# A helical minibinder against ribosomal protein uL14

This site on the large ribosomal subunit protein uL14 posed a mixed chemical problem. Its strands expose aliphatic and aromatic side chains, while the surrounding loops are rich in lysine and arginine. A binder has to cover nonpolar surface while accommodating positive charge and exposed backbone close by.

Target sequence: VFKYYIQRFRISLGLPVGAVINCADNTGAKNLYIISVKGIKGRLNRLPAAGVGDMVMATVKKGKPELRKKVHPAVVIRQRKSYRRKDGVFLYFEDNAGVIVNNKGEMKGSAITGPVAKECADLWPRIASNAGSIA

The starting binder had 63 residues, with two helices and their connecting loop facing the site.

Starting sequence: MSEFDKQVRGRLIELFEEAKRDKGFDAEAHFRRLENVLRDMVEDFGLNREVAELIFREIKARN

Structure prediction before any mutation:
């Protein structure tokens, strides 16, 4: 019985490796290029991709020089690709966005611009605590 | 090899090894993805070109 309640609901993944997303935190990074996705995502003929709540490894394409030439863990907080929630509602965000974190999931910045998807906030308490709104 | 180059290498090797374990792994698609990422890293992010070539050869040799 508990297995059925613990089984993860799969979200449509909108962010392949190589995608550029907005950086929604106040670290000074403007956008992030996704190099890899943490965790096993592969299914039949599928390339690695991320969605809201996934941790990725990324580099800063535009932003402060001290942030460039580094590989940063980041968490996706919004995606444009629509996905279905457990209650059957489909939703999407206006952009693709992420925030820079450490390997423990603690944000490097202190503030987030724009909403954080609930799926992300549920998985990442430190991100949720810095969110001004959770959608 | 710079610390950045090492980090990029590590992430790409790990990504490929994880993908390789999936049923229906399509090596050609993943190699094309790898080529595109390495090109972007050299052109836009300052990855050393010789390091990029070594990374590609290393991953291809493992498969």
């Amino acid at each position: 019985v508990f297995k059925y309640y613990i089984q993860r609901f799969r979200i449509s993944l909108g962010l392949p490796v190589g995608a550029v997303i907005n950086c929604a935190d106040n670290t000074g990074a403007k956008n992030l290029y996704i190099i890899s996705v943490k965790g096993i995502k592969g299914r039949l003929n599928r390339l690695p991709a991320a969605g809201v709540g996934d941790m990725v490894m990324a580099t800063v394409k535009k932003g402060k020089p001290e942030l460039r030439k580094k590989v940063h863990p980041a968490v996706v907080i919004r995606q444009r690709k629509s996905y279905r929630r457990k209650d059957g509602v489909f939703l999407y965000f206006e952009d693709n966005a992420g925030v820079i974190v450490n390997n423990k999931g603690e944000m490097k910045g202190s503030a987030i611009t724009g909403p954080v998807a609930k799926e992300c906030a549920d998985l990442w308490p430190r991100i949720a605590s810095n969110a001004g709104s959770i959608a | 090899m710079s610390e950045f180059d090492k980090q990029v290498r590590g992430r790409l090797i790990e990504l490929f090894e994880e993908a390789k374990r999936d049923k229906g792994f399509d090596a050609e698609a993943h190699f094309r993805r790898l080529e595109n990422v390495l090109r972007d890293m050299v052109e836009d992010f300052g990855l050393n070109r010789e390091v990029a070539e070594l990374i590609f050869r290393e991953i291809k040799a493992r498969n």

All structures and outcomes here were predicted by a model, and none was measured in an experiment. Each design was made from, and compared with, the best design so far.

## The two helices

In design 1, Phe4Asp in helix 1 and Val37Phe in helix 2 were predicted to be strongly deleterious. Phe4 had rested against the target's Lys69, Lys70 and Val71, while the binder's Val37 only grazed target Val17 and Tyr33. The model could not place the variant reliably, and neither substitution could be blamed alone.

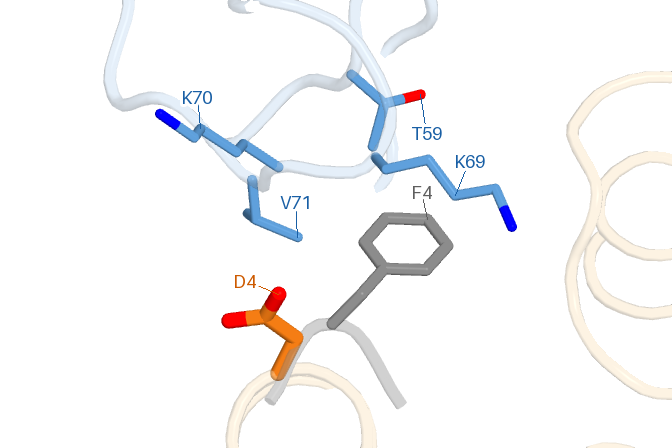
Phe4Asp, laid onto the earlier pose near target Lys69, Lys70 and Val71, with the old side chain gray, the new one orange and target residues blue. Here and below, any dashes link polar atoms that lie close in one sampled model; some don't hold up in repeat predictions, and the text doesn't count them.

Design 2 combined Leu15Tyr in helix 1 with Phe45Asn in helix 2 and was computed to be very unfavorable. Tyr15 traded target Ser36 for Val17 and hydrogen-bonded to the Pro48 backbone. Phe45 had covered target Tyr33, Thr59, Val60 and Lys61, whereas Asn45 offered only a hydrogen bond to Thr59, plausibly poor compensation for the lost packing.

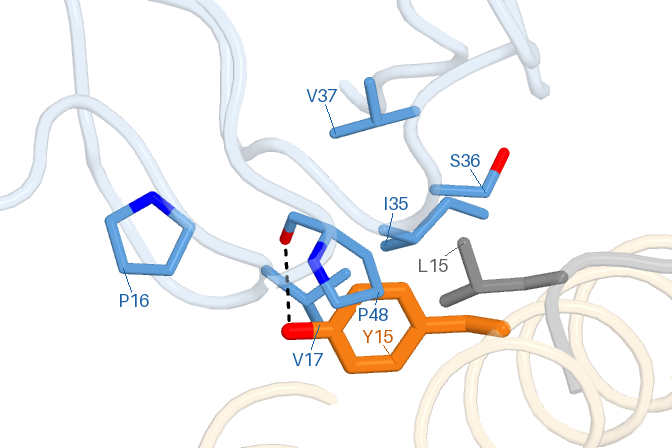
Leu15Tyr beside target Val17, Ser36 and Pro48.

Design 3, with His30Phe and Phe45Val in helix 2, was far inferior by the score. Phe30 kept target Leu47 but lost Pro48, and the shorter Val45 no longer reached target Val60. The whole binder also shifted, making the cause hard to locate.

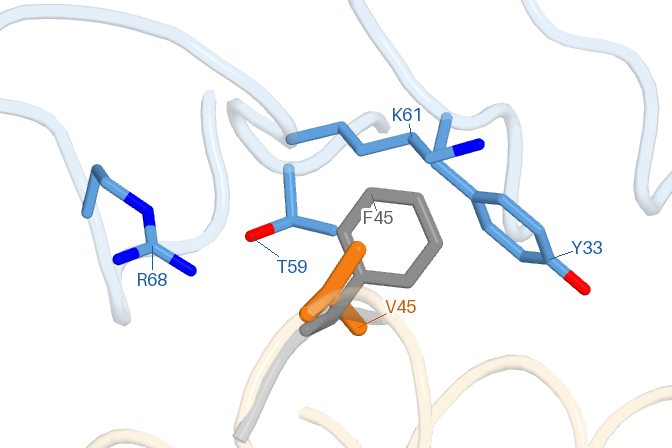
Phe45Val near target Tyr33, Thr59 and Lys61, with the old binder laid onto the new pose.

## Around the target's glycine-containing loop

Design 4 introduced Asp22Arg in the binder's loop and Arg33Met in helix 2, and the modelled interaction became much stronger. Asp22 had hardly reached the target, but Arg22 lay against its Ile40 and hydrogen-bonded to the backbone of Gly42 and Arg43. Met33 kept target Val17 and Leu47 and added Pro48, a nonpolar patch that probably suits an uncharged chain. Either substitution could have supplied the gain, and both were carried forward.

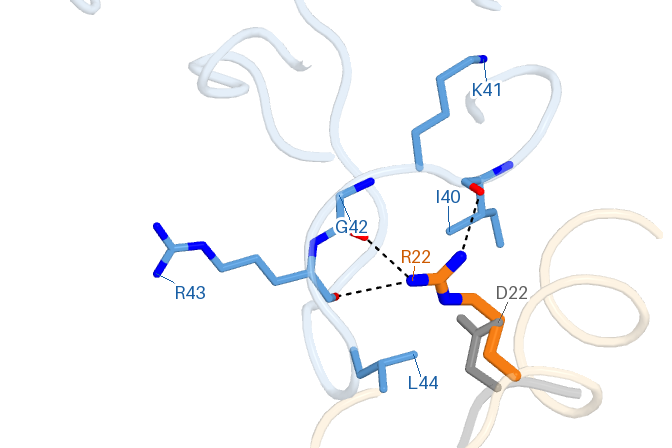
Asp22Arg beside target Ile40, Gly42 and Arg43.

In design 5, the helix 1 pair Leu15Ala and Glu18Val was predicted to be deleterious. Ala15 retained target Ser36 but lost Ile40 and Pro48. Val18 gave up the glutamate's packing on target Gly39 and Ile40 and its hydrogen bond to the Gly39 backbone. Binder Arg22 lost contacts too, suggesting a looser hold on this loop.

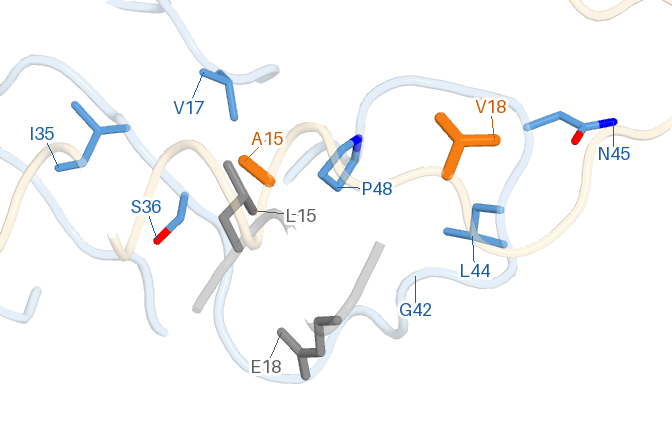
Leu15Ala and Glu18Val with target Ser36, Gly42 and Pro48.

## The two ends of the interface

Design 6, pairing Phe4Asp with His30Met, was much less likely to bind, by the model. His30 had touched target Leu47, and Phe4 the stretch from Lys69 to Val71. No dependable pose emerged, although an aspartate might have seemed a natural partner for two lysines.

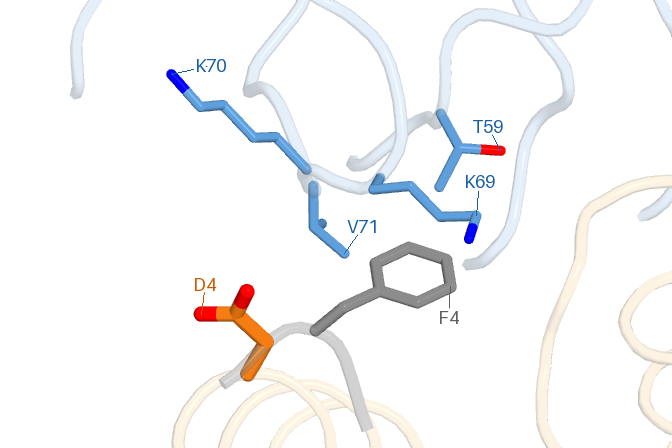
Phe4Asp, laid onto the earlier pose beside target Lys69, Lys70 and Val71.

The single loop substitution Lys23Pro, design 7, was computed to be highly unfavorable. Lys23 had only brushed target Leu44 and Asn45, so its contacts did not explain why the binder's placement became uncertain. Proline restricts the backbone and may have distorted the turn between the helices.

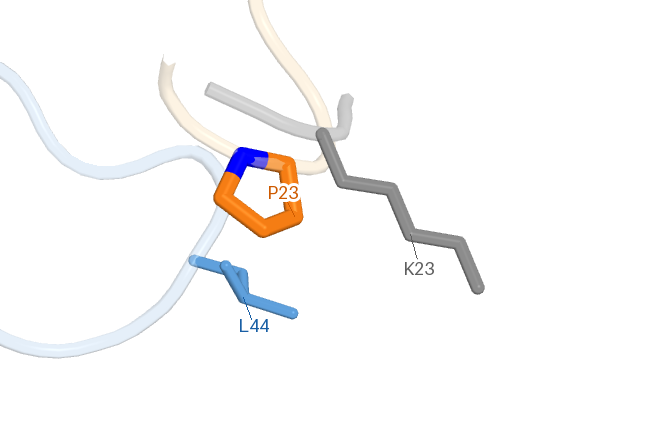
Lys23Pro, laid onto the earlier pose near target Leu44.

Design 8, Phe45Met, was predicted to be neutral and was not kept. Methionine held target Tyr33 and Lys61 but released Thr59 and Val60, while binder Asp44 gained packing against Lys61. A long, flexible nonpolar chain could apparently stand in for the ring.

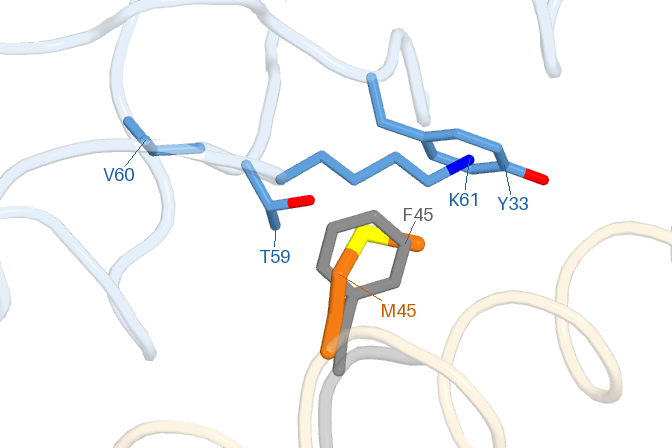
Phe45Met with target Tyr33, Thr59, Val60 and Lys61.

## Along helix 1

With Leu15Tyr and Glu18His, design 9 was far inferior by the score. Tyr15 kept target Ser36 and Pro48 but lost Ile40. His18 made no consistent contact where glutamate had engaged target Gly39 and Ile40. As in design 5, changing both positions also cost Arg22 its hydrogen bond to the target's Arg43 backbone.

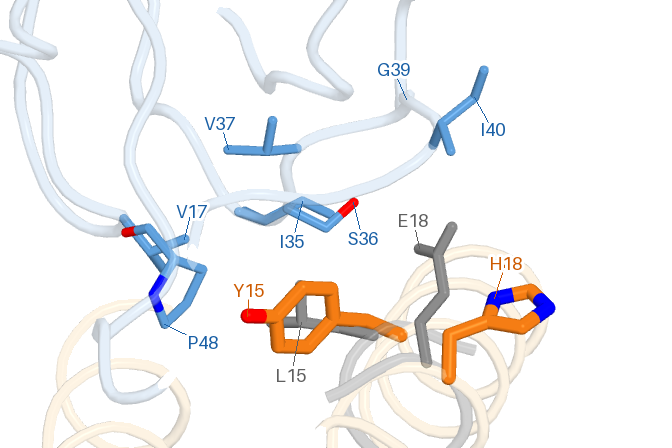
Leu15Tyr and Glu18His near target Ser36, Gly39, Ile40 and Pro48.

Design 10 carried Phe4Glu alone, and the modelled interaction became much weaker. The ring's contacts with target Lys69, Lys70 and Val71 gave way to an unresolved pose. This isolated position 4 and suggested that packing against valine and the lysines' hydrocarbon stems mattered more than offering an opposite charge.

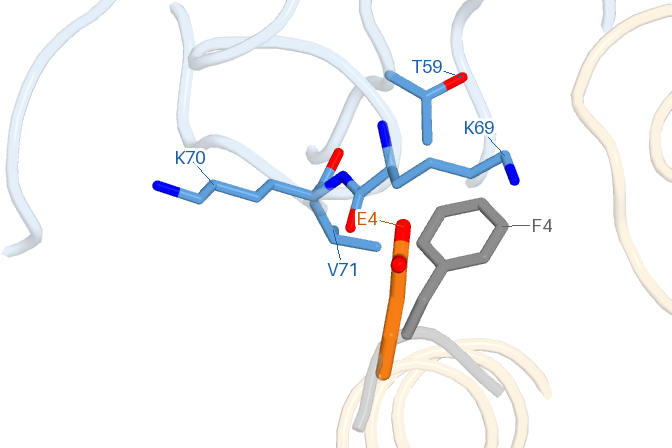
Phe4Glu, laid onto the earlier pose near target Lys69, Lys70 and Val71.

In design 11, Leu15Tyr and the loop substitution Phe25Ile were predicted to be strongly deleterious. Tyr15 lost target Ile40 but gained the target's Val17 and Val37 and a hydrogen bond to its Pro48 backbone, while Ile25 stayed peripheral. Binder Met33 lost target Val17 and Pro48, so the bulky tyrosine may have gained contacts at a neighbor's expense.

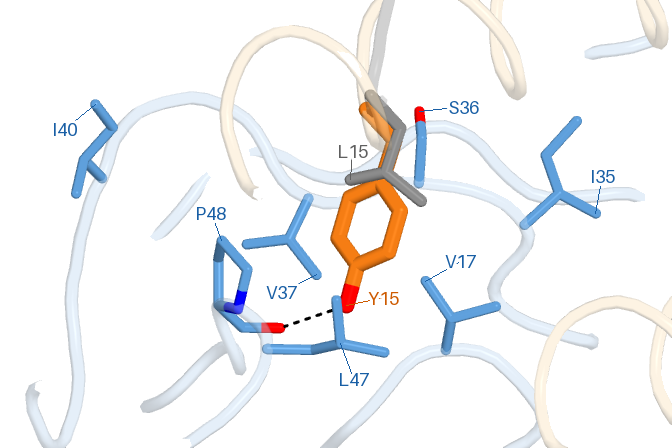
Leu15Tyr among target Val17, Ser36, Val37, Ile40 and Pro48.

Design 12, Arg11Val, was predicted to be beneficial and became the best design so far. Arg11 had touched target Met57 but sat near the like charge of target Lys38. Valine contacted both Met57 and Ile35, probably relieving repulsion while matching the nonpolar strand surface. Binder Arg22 also gained a hydrogen bond to the target's Lys41 backbone.

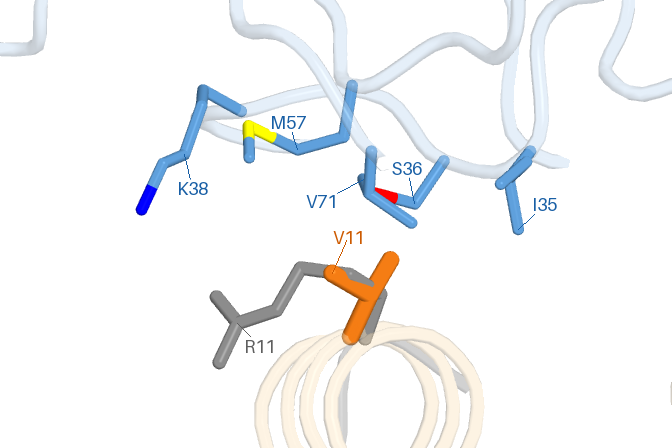
Arg11Val beside target Ile35, Lys38 and Met57.

## The binder's loop and flanking helices

Design 13 combined Arg22Ala with Phe25Tyr, was about level by the score, and was not retained. Neither new side chain held a consistent contact, so the arginine's hydrogen bonds to target Lys41, Gly42 and Arg43 vanished at little apparent cost. Unless Tyr25 compensated, the gain in design 4 may have owed more to Met33 or to removing Asp22.

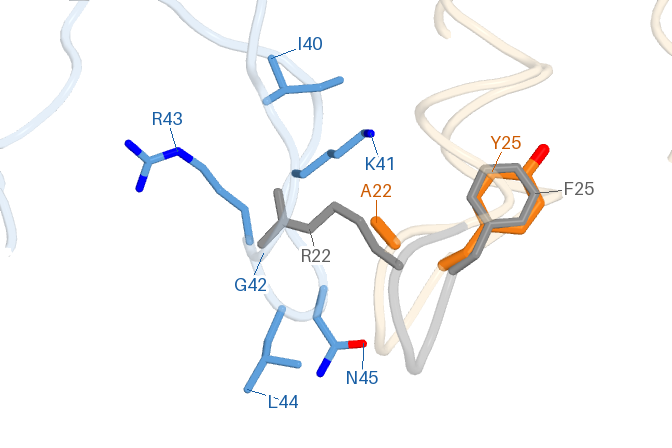
Arg22Ala and Phe25Tyr beside the target stretch from Ile40 to Asn45.

Asn36Arg in helix 2, design 14, was predicted to be neutral and was also left behind. Asparagine had skimmed target Tyr33, whereas arginine hydrogen-bonded to the target's Val17 backbone. The new bond may only have repaid the cost of ordering and desolvating a long side chain.

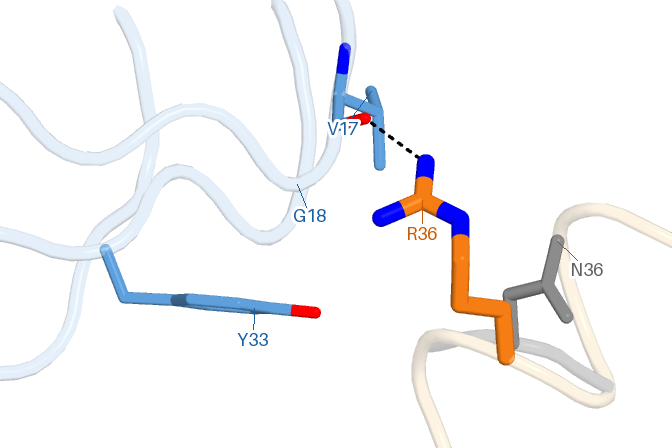
Asn36Arg near target Val17, Gly18 and Tyr33.

Design 15, with Phe4Asp and Phe25Met, was computed to be very unfavorable. Asp4 lost target Val71 and scarcely met Lys69 and Lys70, while Met25 was marginal, like the phenylalanine before it. Given the result for Phe4Glu, position 4 was the likelier cause.

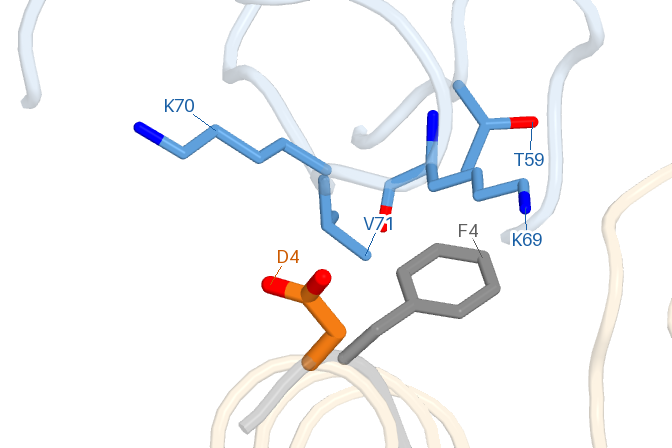
Phe4Asp with target Lys69, Lys70 and Val71.

## On and beside the target's strands

Phe4Ile and Phe45Tyr made design 16 much less likely to bind, by the model. The phenylalanines had covered the target patches around Val71 and Tyr33, and the variant had no trustworthy placement. Isoleucine's branched shape or tyrosine's added hydroxyl may have fitted poorly, but their effects could not be separated.

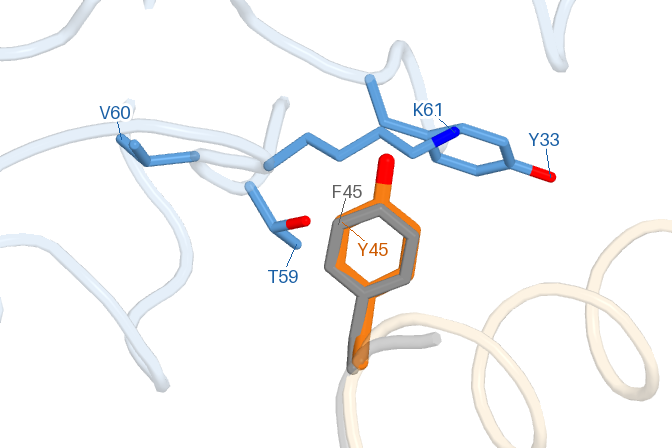
Phe45Tyr, laid onto the earlier pose near target Tyr33, Thr59, Val60 and Lys61.

In design 17, Leu12Ala in helix 1 weakened the modelled interaction. Leucine had leaned on target Ile35, which alanine no longer reached, and binder His30 lost target Pro48. The larger side chain probably helped fill the nonpolar interface.

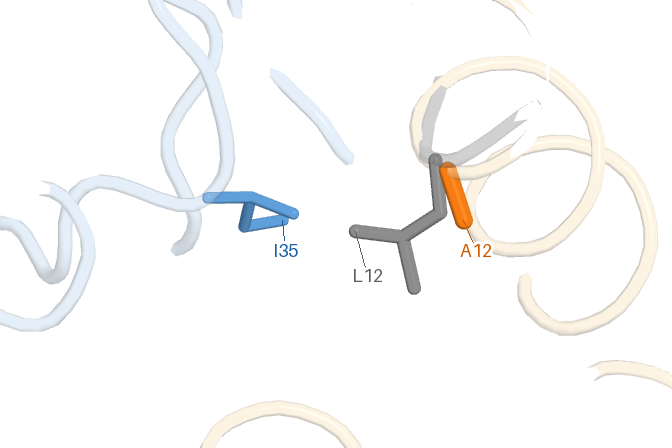
Leu12Ala beside target Ile35.

Design 18, Asp44Glu in helix 2, was predicted to be neutral and was not adopted. The longer acid formed a salt bridge with target Lys61, which aspartate had only grazed. Competition from water may have left that pairing little net value.

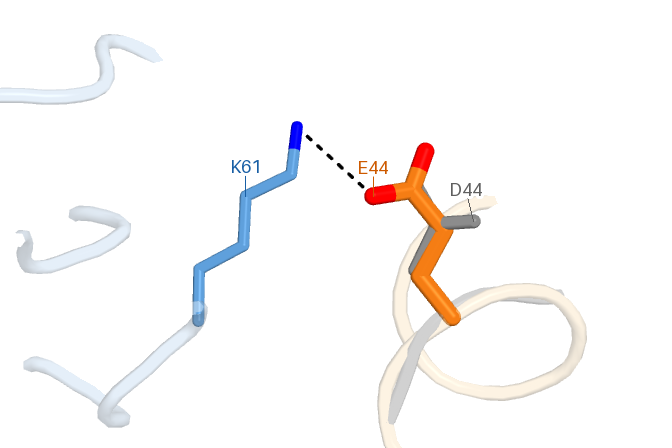
Asp44Glu beside target Lys61.

## The whole interface

The best design overall was design 12, which carried Arg11Val, Asp22Arg and Arg33Met and was far superior to the start by the score. Its interface was predicted with confidence.

Final sequence: MSEFDKQVRGVLIELFEEAKRRKGFDAEAHFRMLENVLRDMVEDFGLNREVAELIFREIKARN

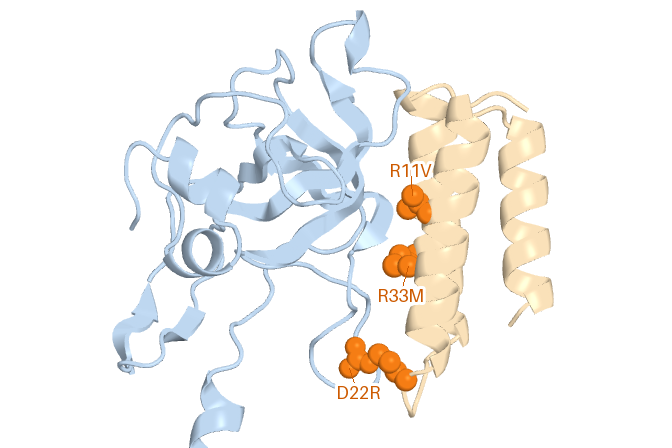
The final complex, with the target pale blue, the binder pale orange and side chains that differ from the start as orange spheres.

Despite this target's positive charge, the predictions favored well-fitted nonpolar packing. On helix 1, that meant Phe4 against target Lys69, Lys70 and Val71, an uncharged Val11 on target Ile35 and Met57, and a full-sized Leu12 on Ile35. On helix 2, Met33 sat on target Val17 and Pro48, and position 45 accepted phenylalanine or methionine against target Tyr33. Binder Leu15 and Glu18 appeared to hold the region around target Ile40, although they were changed only in double substitutions. Binder Gln7, Asp40 and Met41 also made contacts but were never varied.

The predictions argued against an acid at position 4, arginine at 11, alanine at 12 and proline at 23, and less directly against tyrosine at 15 or small side chains at 45. Extra hydrogen bonds or a salt bridge from positions 22, 36 and 44 appeared to add little, so the model favored preserving the nonpolar fit over adding polar contacts around it.